Substitutions in a minibinder against a FeoA-like protein

The target is the ferrous iron transporter FeoA-like domain-containing protein from Helicobacter.

Target sequence: MTINSLKDGEYGVIARIDANEKMRERLFSFGLVKSSHIKRVKSSLGGSTILVEIDRSCVALRAEEAESIIIQKG

Starting binder sequence: GFQESDFNVNDPDPIYYLAQDENGNLWVPVPVDPNAKPPKGRIKRVKRKDARKTLKAAIKFVKKAKKYVSKKKRKRDKKDLEDLIELLEVILAQ

Co-folded model of the target and the binder:
């Protein structure tokens, strides 16, 4: 499942990131890596931007990035 | 925590990011070159208490970027930038 499958307030553990090397490295710099805990905080009204929490920091991800993040629901 | 290098790479897409770190600093898009096509931006860190001018500038910049992608018929990018504007405006109103 991906982070798009979570409801607001739910969280999971990142299993992998299915993206090209450049996108994986960028997401890695935000702490988005295998085994990280990620919480879906809120989506925008349009649903194409997802605010996530990692290590008590929040990052707004675009929909393309969120679709690349494969999780196991925690 | 975040560093500016986490956002500001030689990637045309840094303008789509918005973050708040554990210390309450905001990380917001600002213009680098207002005449670039596509619009060129970077992510700037600013303390929450000092963010008002930077948030206003960020909203103006992202609105300009939205006009560019709309003219190029990049519908998904347009939606992403509309959502980013919404989030920036919510933060500004606080």
């Amino acid at each position: 499942m991906t982070i798009n499958s979570l409801k607001d307030g739910e969280y999971g553990v990142i299993a992998r990131i299915d993206a090209n090397e450049k996108m994986r490295e960028r997401l890695f710099s935000f702490g988005l890596v295998k085994s990280s805990h990620i919480k879906r905080v809120k989506s925008s009204l349009g649903g194409s931007t997802i605010l996530v929490e990692i290590d008590r920091s929040c990052v707004a991800l675009r929909a393309e990035e969120a679709e690349s993040i494969i999780i196991q629901k925690g | 925590g975040f560093q500016e290098s986490d956002f500001n790479v030689n990637d045309p897409d840094p303008i789509y990011y918005l973050a708040q770190d554990e210390n309450g600093n905001l990380w917001v898009p600002v213009p680098v070159d207002p005449n670039a096509k596509p619009p060129k931006g970077r992510i700037k860190r600013v303390k929450r208490k000092d963010a008002r001018k930077t948030l206003k500038a960020a909203i103006k910049f992202v609105k300009k970027a939205k006009k560019y992608v709309s003219k190029k018929k990049r519908k998904r990018d347009k939606k992403d930038l509309e959502d980013l504007i919404e989030l920036l405006e919510v933060i500004l109103a606080q």

All structures and binding effects here are computed, not measured.

The first mutant is D11E+D80G. Binder loop residue D11 forms a salt bridge with target R26, while D80, in helix 2, bridges to target R62 and hydrogen-bonds to S48. Once these substitutions are introduced, the predicted interaction weakens. No reliable bound pose emerges. Glycine may cost both polar contacts and helix stability, though D11E could contribute.

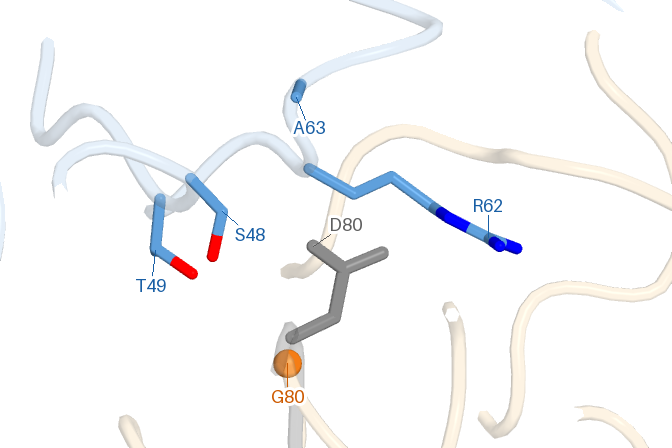
D80G on the earlier design's pose, with the old side chain gray, the new residue orange, and target residues including S48 and R62 blue. Throughout, dashed lines are the polar contacts of just the one model drawn; the text follows the consensus of the predictions, so the two can differ.

In F7R+D77K+D80E, the original F7 grazes target R26, and both aspartates pair with target R62. The change decreases the binder's predicted affinity. Its placement becomes uncertain, perhaps partly because two new positive charges approach target arginines.

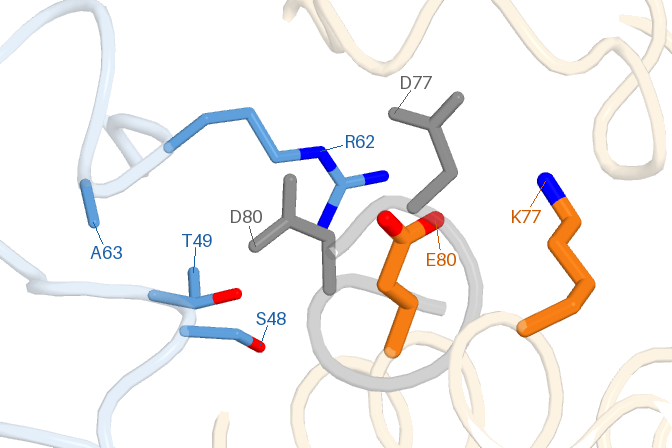
D80E and D77K near target S48 and R62.

Consider E22R+R76M+D83K. Binder E22 contacts target R56 and S57, R76 skims target A63 and E64, and helical D83 hydrogen-bonds to target S44, S48 and T49. The set hurts modelled binding. No dependable complex results, and lysine plausibly fits poorly among hydroxyls that suit a short hydrogen-bond acceptor.

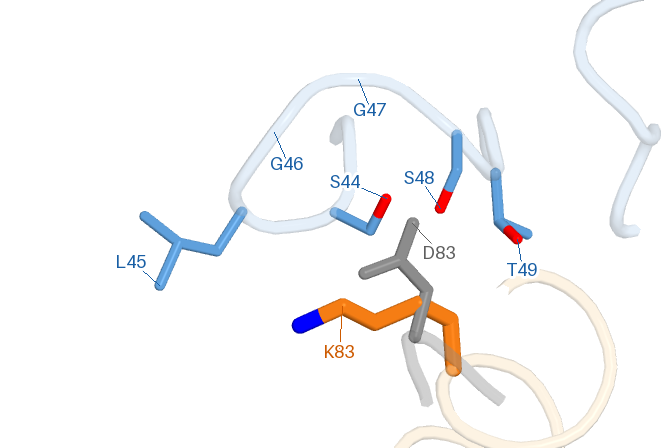
D83K beside target S44, S48 and T49.

D77P+D83L+L87I alters helix 2, where D77 pairs with target R62, D83 bonds to the target's hydroxyls, and L87 lightly touches target T49 and A60. With these substitutions, the computed interaction weakens. The pose is unresolved. Proline may distort the helix, and leucine cannot replace D83's side-chain hydrogen bonds.

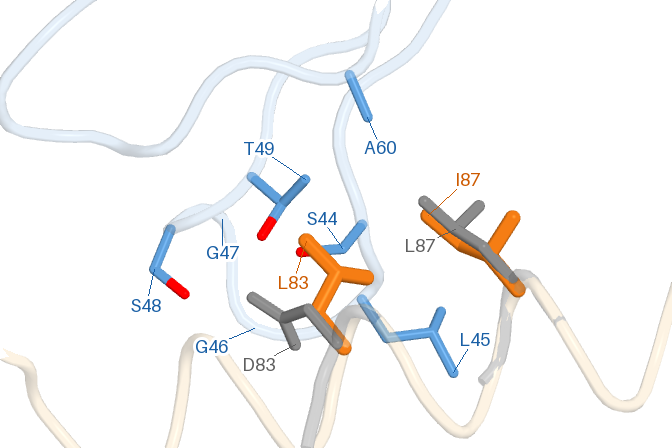
D83L and L87I on the earlier design's pose, near target S44, T49 and A60.

D6E+V9L+K79N is peripheral: D6 grazes target R26, V9 has no lasting contact, and K79 brushes target S48. The change leaves predicted affinity about the same and is not kept. N79 still brushes S48, while E6 and L9 hold no contacts, so little seems to be exchanged.

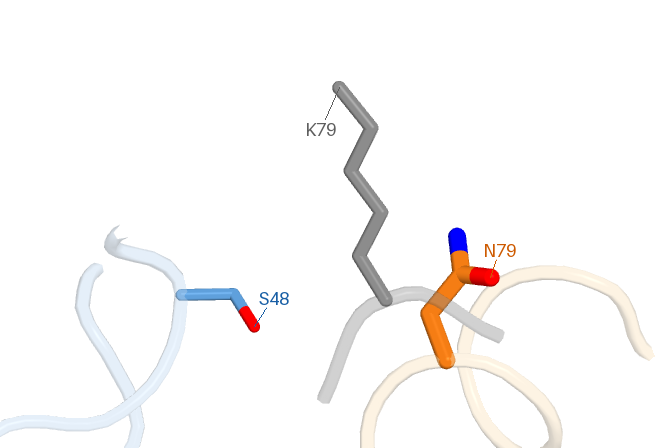
K79N beside target S48.

Next is D6E+Y17F+Q20R. Besides D6's faint contact, binder Y17 rests against target F30, and Q20, in strand 2, pairs its backbone with target C58. The combination is predicted to hurt binding. No trustworthy pose remains. Since the previous mutant tolerates D6E, likelier causes are the lost tyrosine hydroxyl or the added arginine.

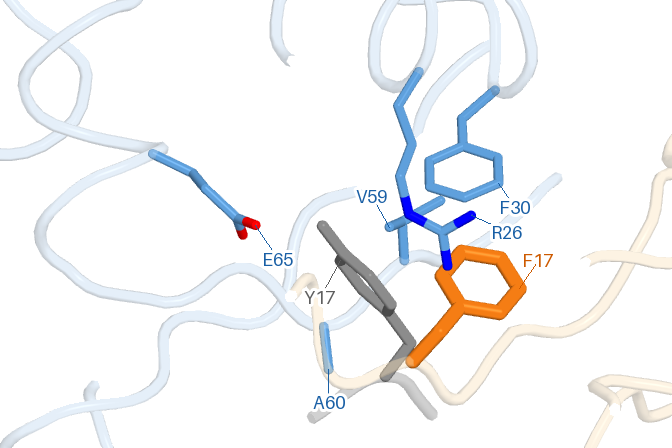
Y17F near target R26, F30 and V59.

F2H+Q20I+L87F replaces loop residue F2, which lies against target F30, S57 and V59, along with backbone-paired Q20 and lightly engaged L87. Once it is introduced, the modelled interaction persists roughly unaltered, and the starting design stays. I20 keeps the bond to target C58, which needs no particular side chain. H2 makes only faint contacts while F87 settles against target K42 and T49, so a loss and a gain may cancel.

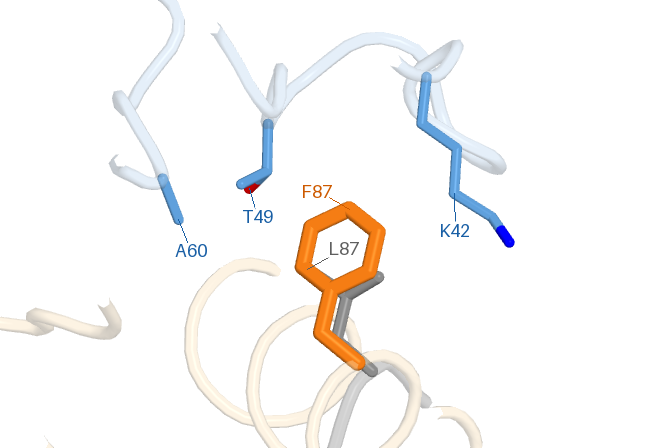
L87F near target K42, T49 and A60.

In L18K+D80E, the original L18 pairs its backbone with target A60, and D80 engages target S48 and R62. The change lowers expected affinity. The binder cannot be placed reliably. Lysine may disturb packing around the paired strand, or glutamate may be too long for D80's contacts.

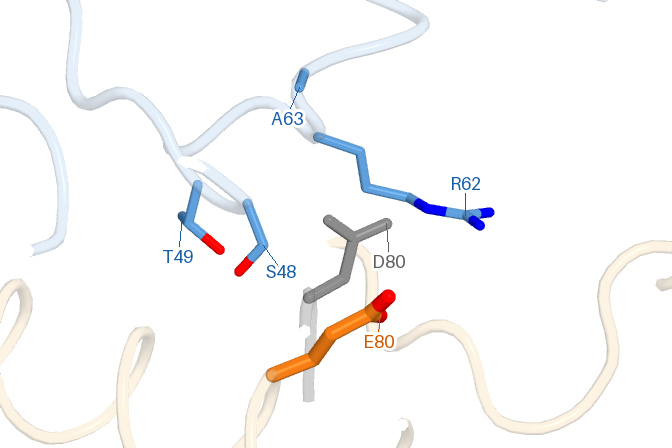
D80E near target S48, T49 and R62.

Take R76Y+K79E, at helix positions that only skim the target, R76 at A63 and E64 and K79 at S48. The pair hurts predicted binding. The bound arrangement is uncertain, and such faint original contacts do not explain the result.

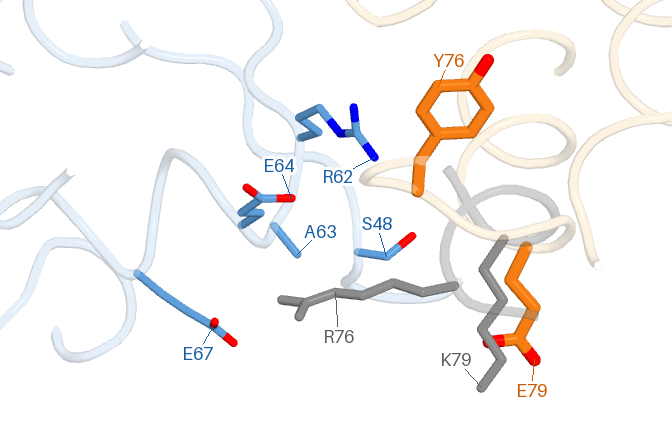
R76Y and K79E on the earlier design's pose, near target S48, A63 and E64.

Y16E+K73V+D77A replaces loop residue Y16, which leans on target R62, K73, which has no stable contact, and D77, which pairs with R62. Once these are introduced, the predicted interaction strengthens greatly. This becomes the best design so far, and all three carry forward.

E16 lies against target F30, while V73 and A77 make no lasting contact. Binder D83 loses its bonds to target S44 and S48, but L87 gains packing against target K42, S43 and L51. The binder appears to settle differently, trading polar contacts for packing, though no single substitution can be credited.

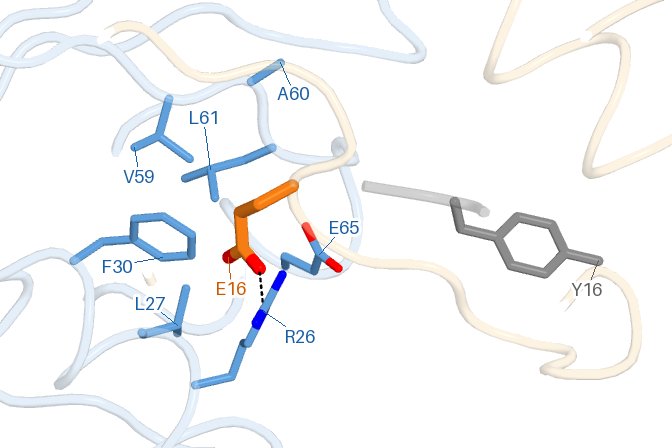
Y16E, with the old binder laid onto the new pose, near target R26, F30 and V59.

D13A+E86A+L87R is built on this new background. Binder D13 pairs with target R62, E86 contacts target S44 and bonds to the L45 backbone, and L87 nestles among target K42, S43, T49, I50 and L51. The change sharply decreases computed affinity. No convincing pose survives. Arginine probably suits this partly hydrophobic, lysine-flanked patch poorly, and the alanines remove polar contacts.

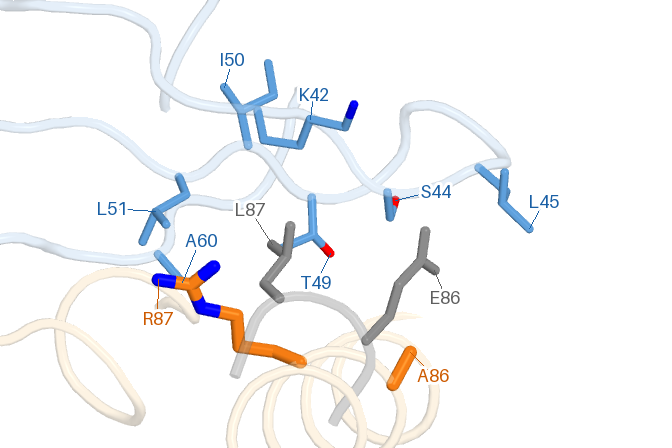
L87R and E86A on the earlier design's pose, near target K42, L45 and L51.

Now consider F2Y+R76Q. Binder F2 touches target F30 and S57, while R76 pairs with target E64 but presses against like-charged R62. The pair hardly changes predicted binding and is not retained. Y2 keeps the F30 contact and Q76 only grazes R62. Binder P14 gains contact with target E65 as D13 loses its R62 bridge. Reduced repulsion may offset the lost salt bridges.

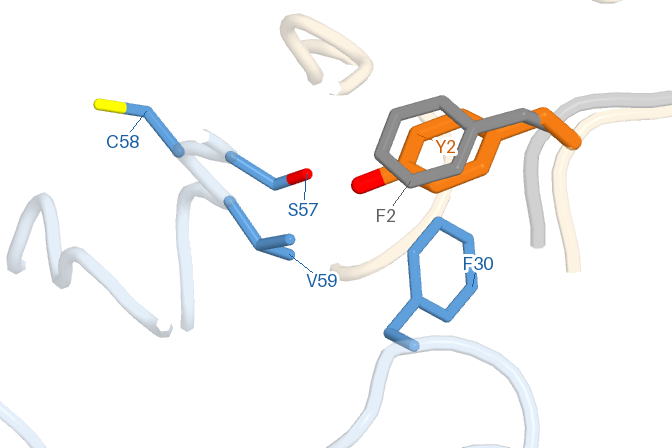
F2Y near target F30, S57 and V59.

In D11Q+E16F+D83F, the original D11 brushes target K22, E16 meets target F30, and D83 sits against target S44 and hydrogen-bonds to T49. With these substitutions, the modelled interaction weakens greatly. Q11 and F16 hold no contacts. F83 lies against target S43, S44 and T49 without the hydrogen bond, and binder E86 loses hold of target S44 and L45. The bulky ring may push the helix off this loop, though E16F could also matter.

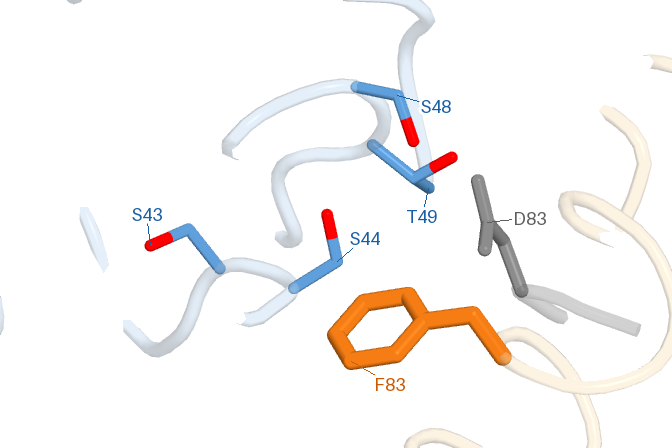
D83F near target S43, S44 and T49.

E22I+L87Y changes E22, whose contact is a backbone hydrogen bond with target S57, and L87, seated by target L51. It greatly decreases predicted affinity. I22 keeps the bond and Y87 adds hydrogen bonds to target S44 and T49, but binder I91 leaves target L51, and D13 switches from target R62 to R26. Tyrosine may displace the helix at a cost its new bonds cannot repay, although its effect is not isolated.

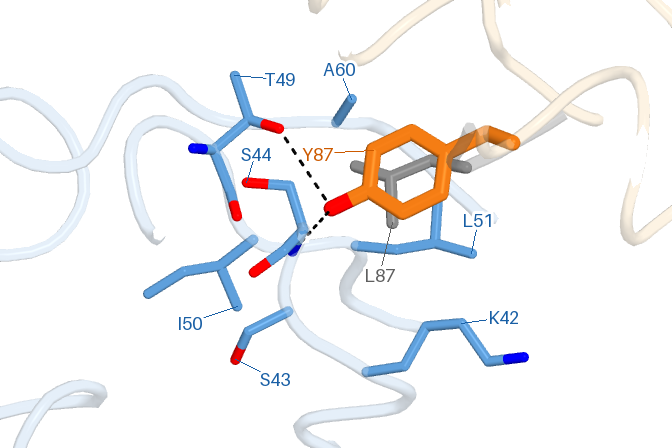
L87Y among target K42, S44, T49 and L51.

Turn to D11E+R76H+E86R. Binder D11 grazes target K22, R76 contacts target R62 and E64, and E86 holds target S44 and L45. The set badly hurts computed binding. E11 and H76 have no persistent contacts. R86 still bonds to the L45 backbone, yet binder L87 loses target K42 and L51, suggesting that the charge reversal may unseat neighboring packing.

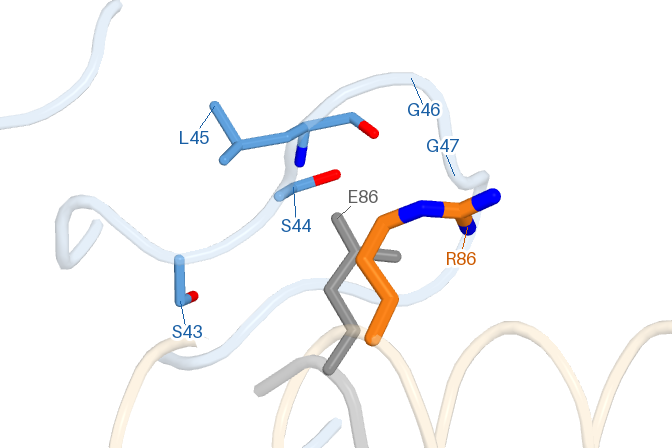
E86R beside target S44 and L45.

P14G+R76W replaces a loop proline that skims target R62 and E65, and the arginine beside target R62 and E64. Once the pair is introduced, the predicted interaction strengthens greatly, and both are kept. Neither new residue steadily touches the target. Binder F2 gains target V59, D13 gains target R26, and K79 hydrogen-bonds to target S48, while I15's packing with R26 and D80's bridge to R62 disappear. A freer loop and less repulsion may improve the fit. Removing R76 seems insufficient by itself, since the other mutants replacing it bring no gain.

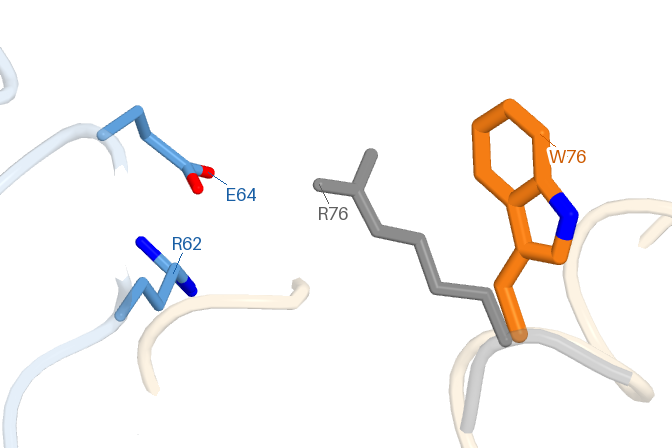
R76W near target R62 and E64.

The best design overall carries P14G+Y16E+K73V+R76W+D77A and is predicted to bind far better than the start.

Final sequence: GFQESDFNVNDPDGIEYLAQDENGNLWVPVPVDPNAKPPKGRIKRVKRKDARKTLKAAIKFVKKAKKYVSKKVRKWAKKDLEDLIELLEVILAQ

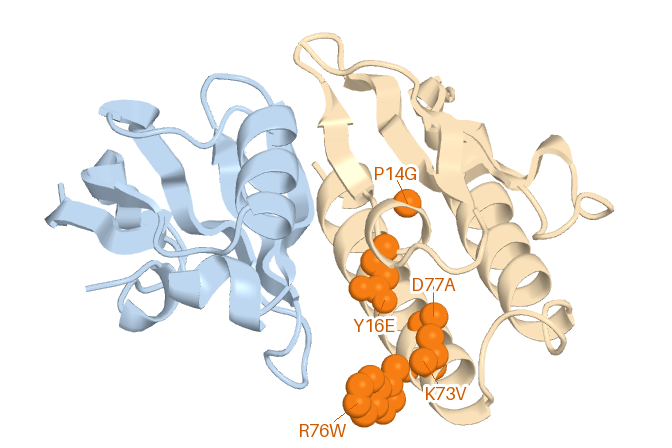
The final complex, with the target pale blue, the binder pale orange and side chains differing from the start as orange spheres.

The predictions favor a binder strand whose positions 18 and 20 pair with the backbone of target A60 and C58, with small A19 against target V59 and aromatics at 2 and 17 against target F30. On the binder helix, they favor aliphatic L87, V90 and I91 around target L51, a short hydrogen-bond acceptor at 83 for target T49, and glutamate at 86 beside target L45. Acidic binder residues 11, 13 and 16 complement target K22 and R62.

The predictions disfavor mutants with arginine or tyrosine at 87, larger residues at 83, or proline or glycine within helix 2, though each is tested alongside other substitutions. Both large predicted gains come mostly with new contacts by unchanged residues, so the favored designs appear to be those that let the existing interface settle well.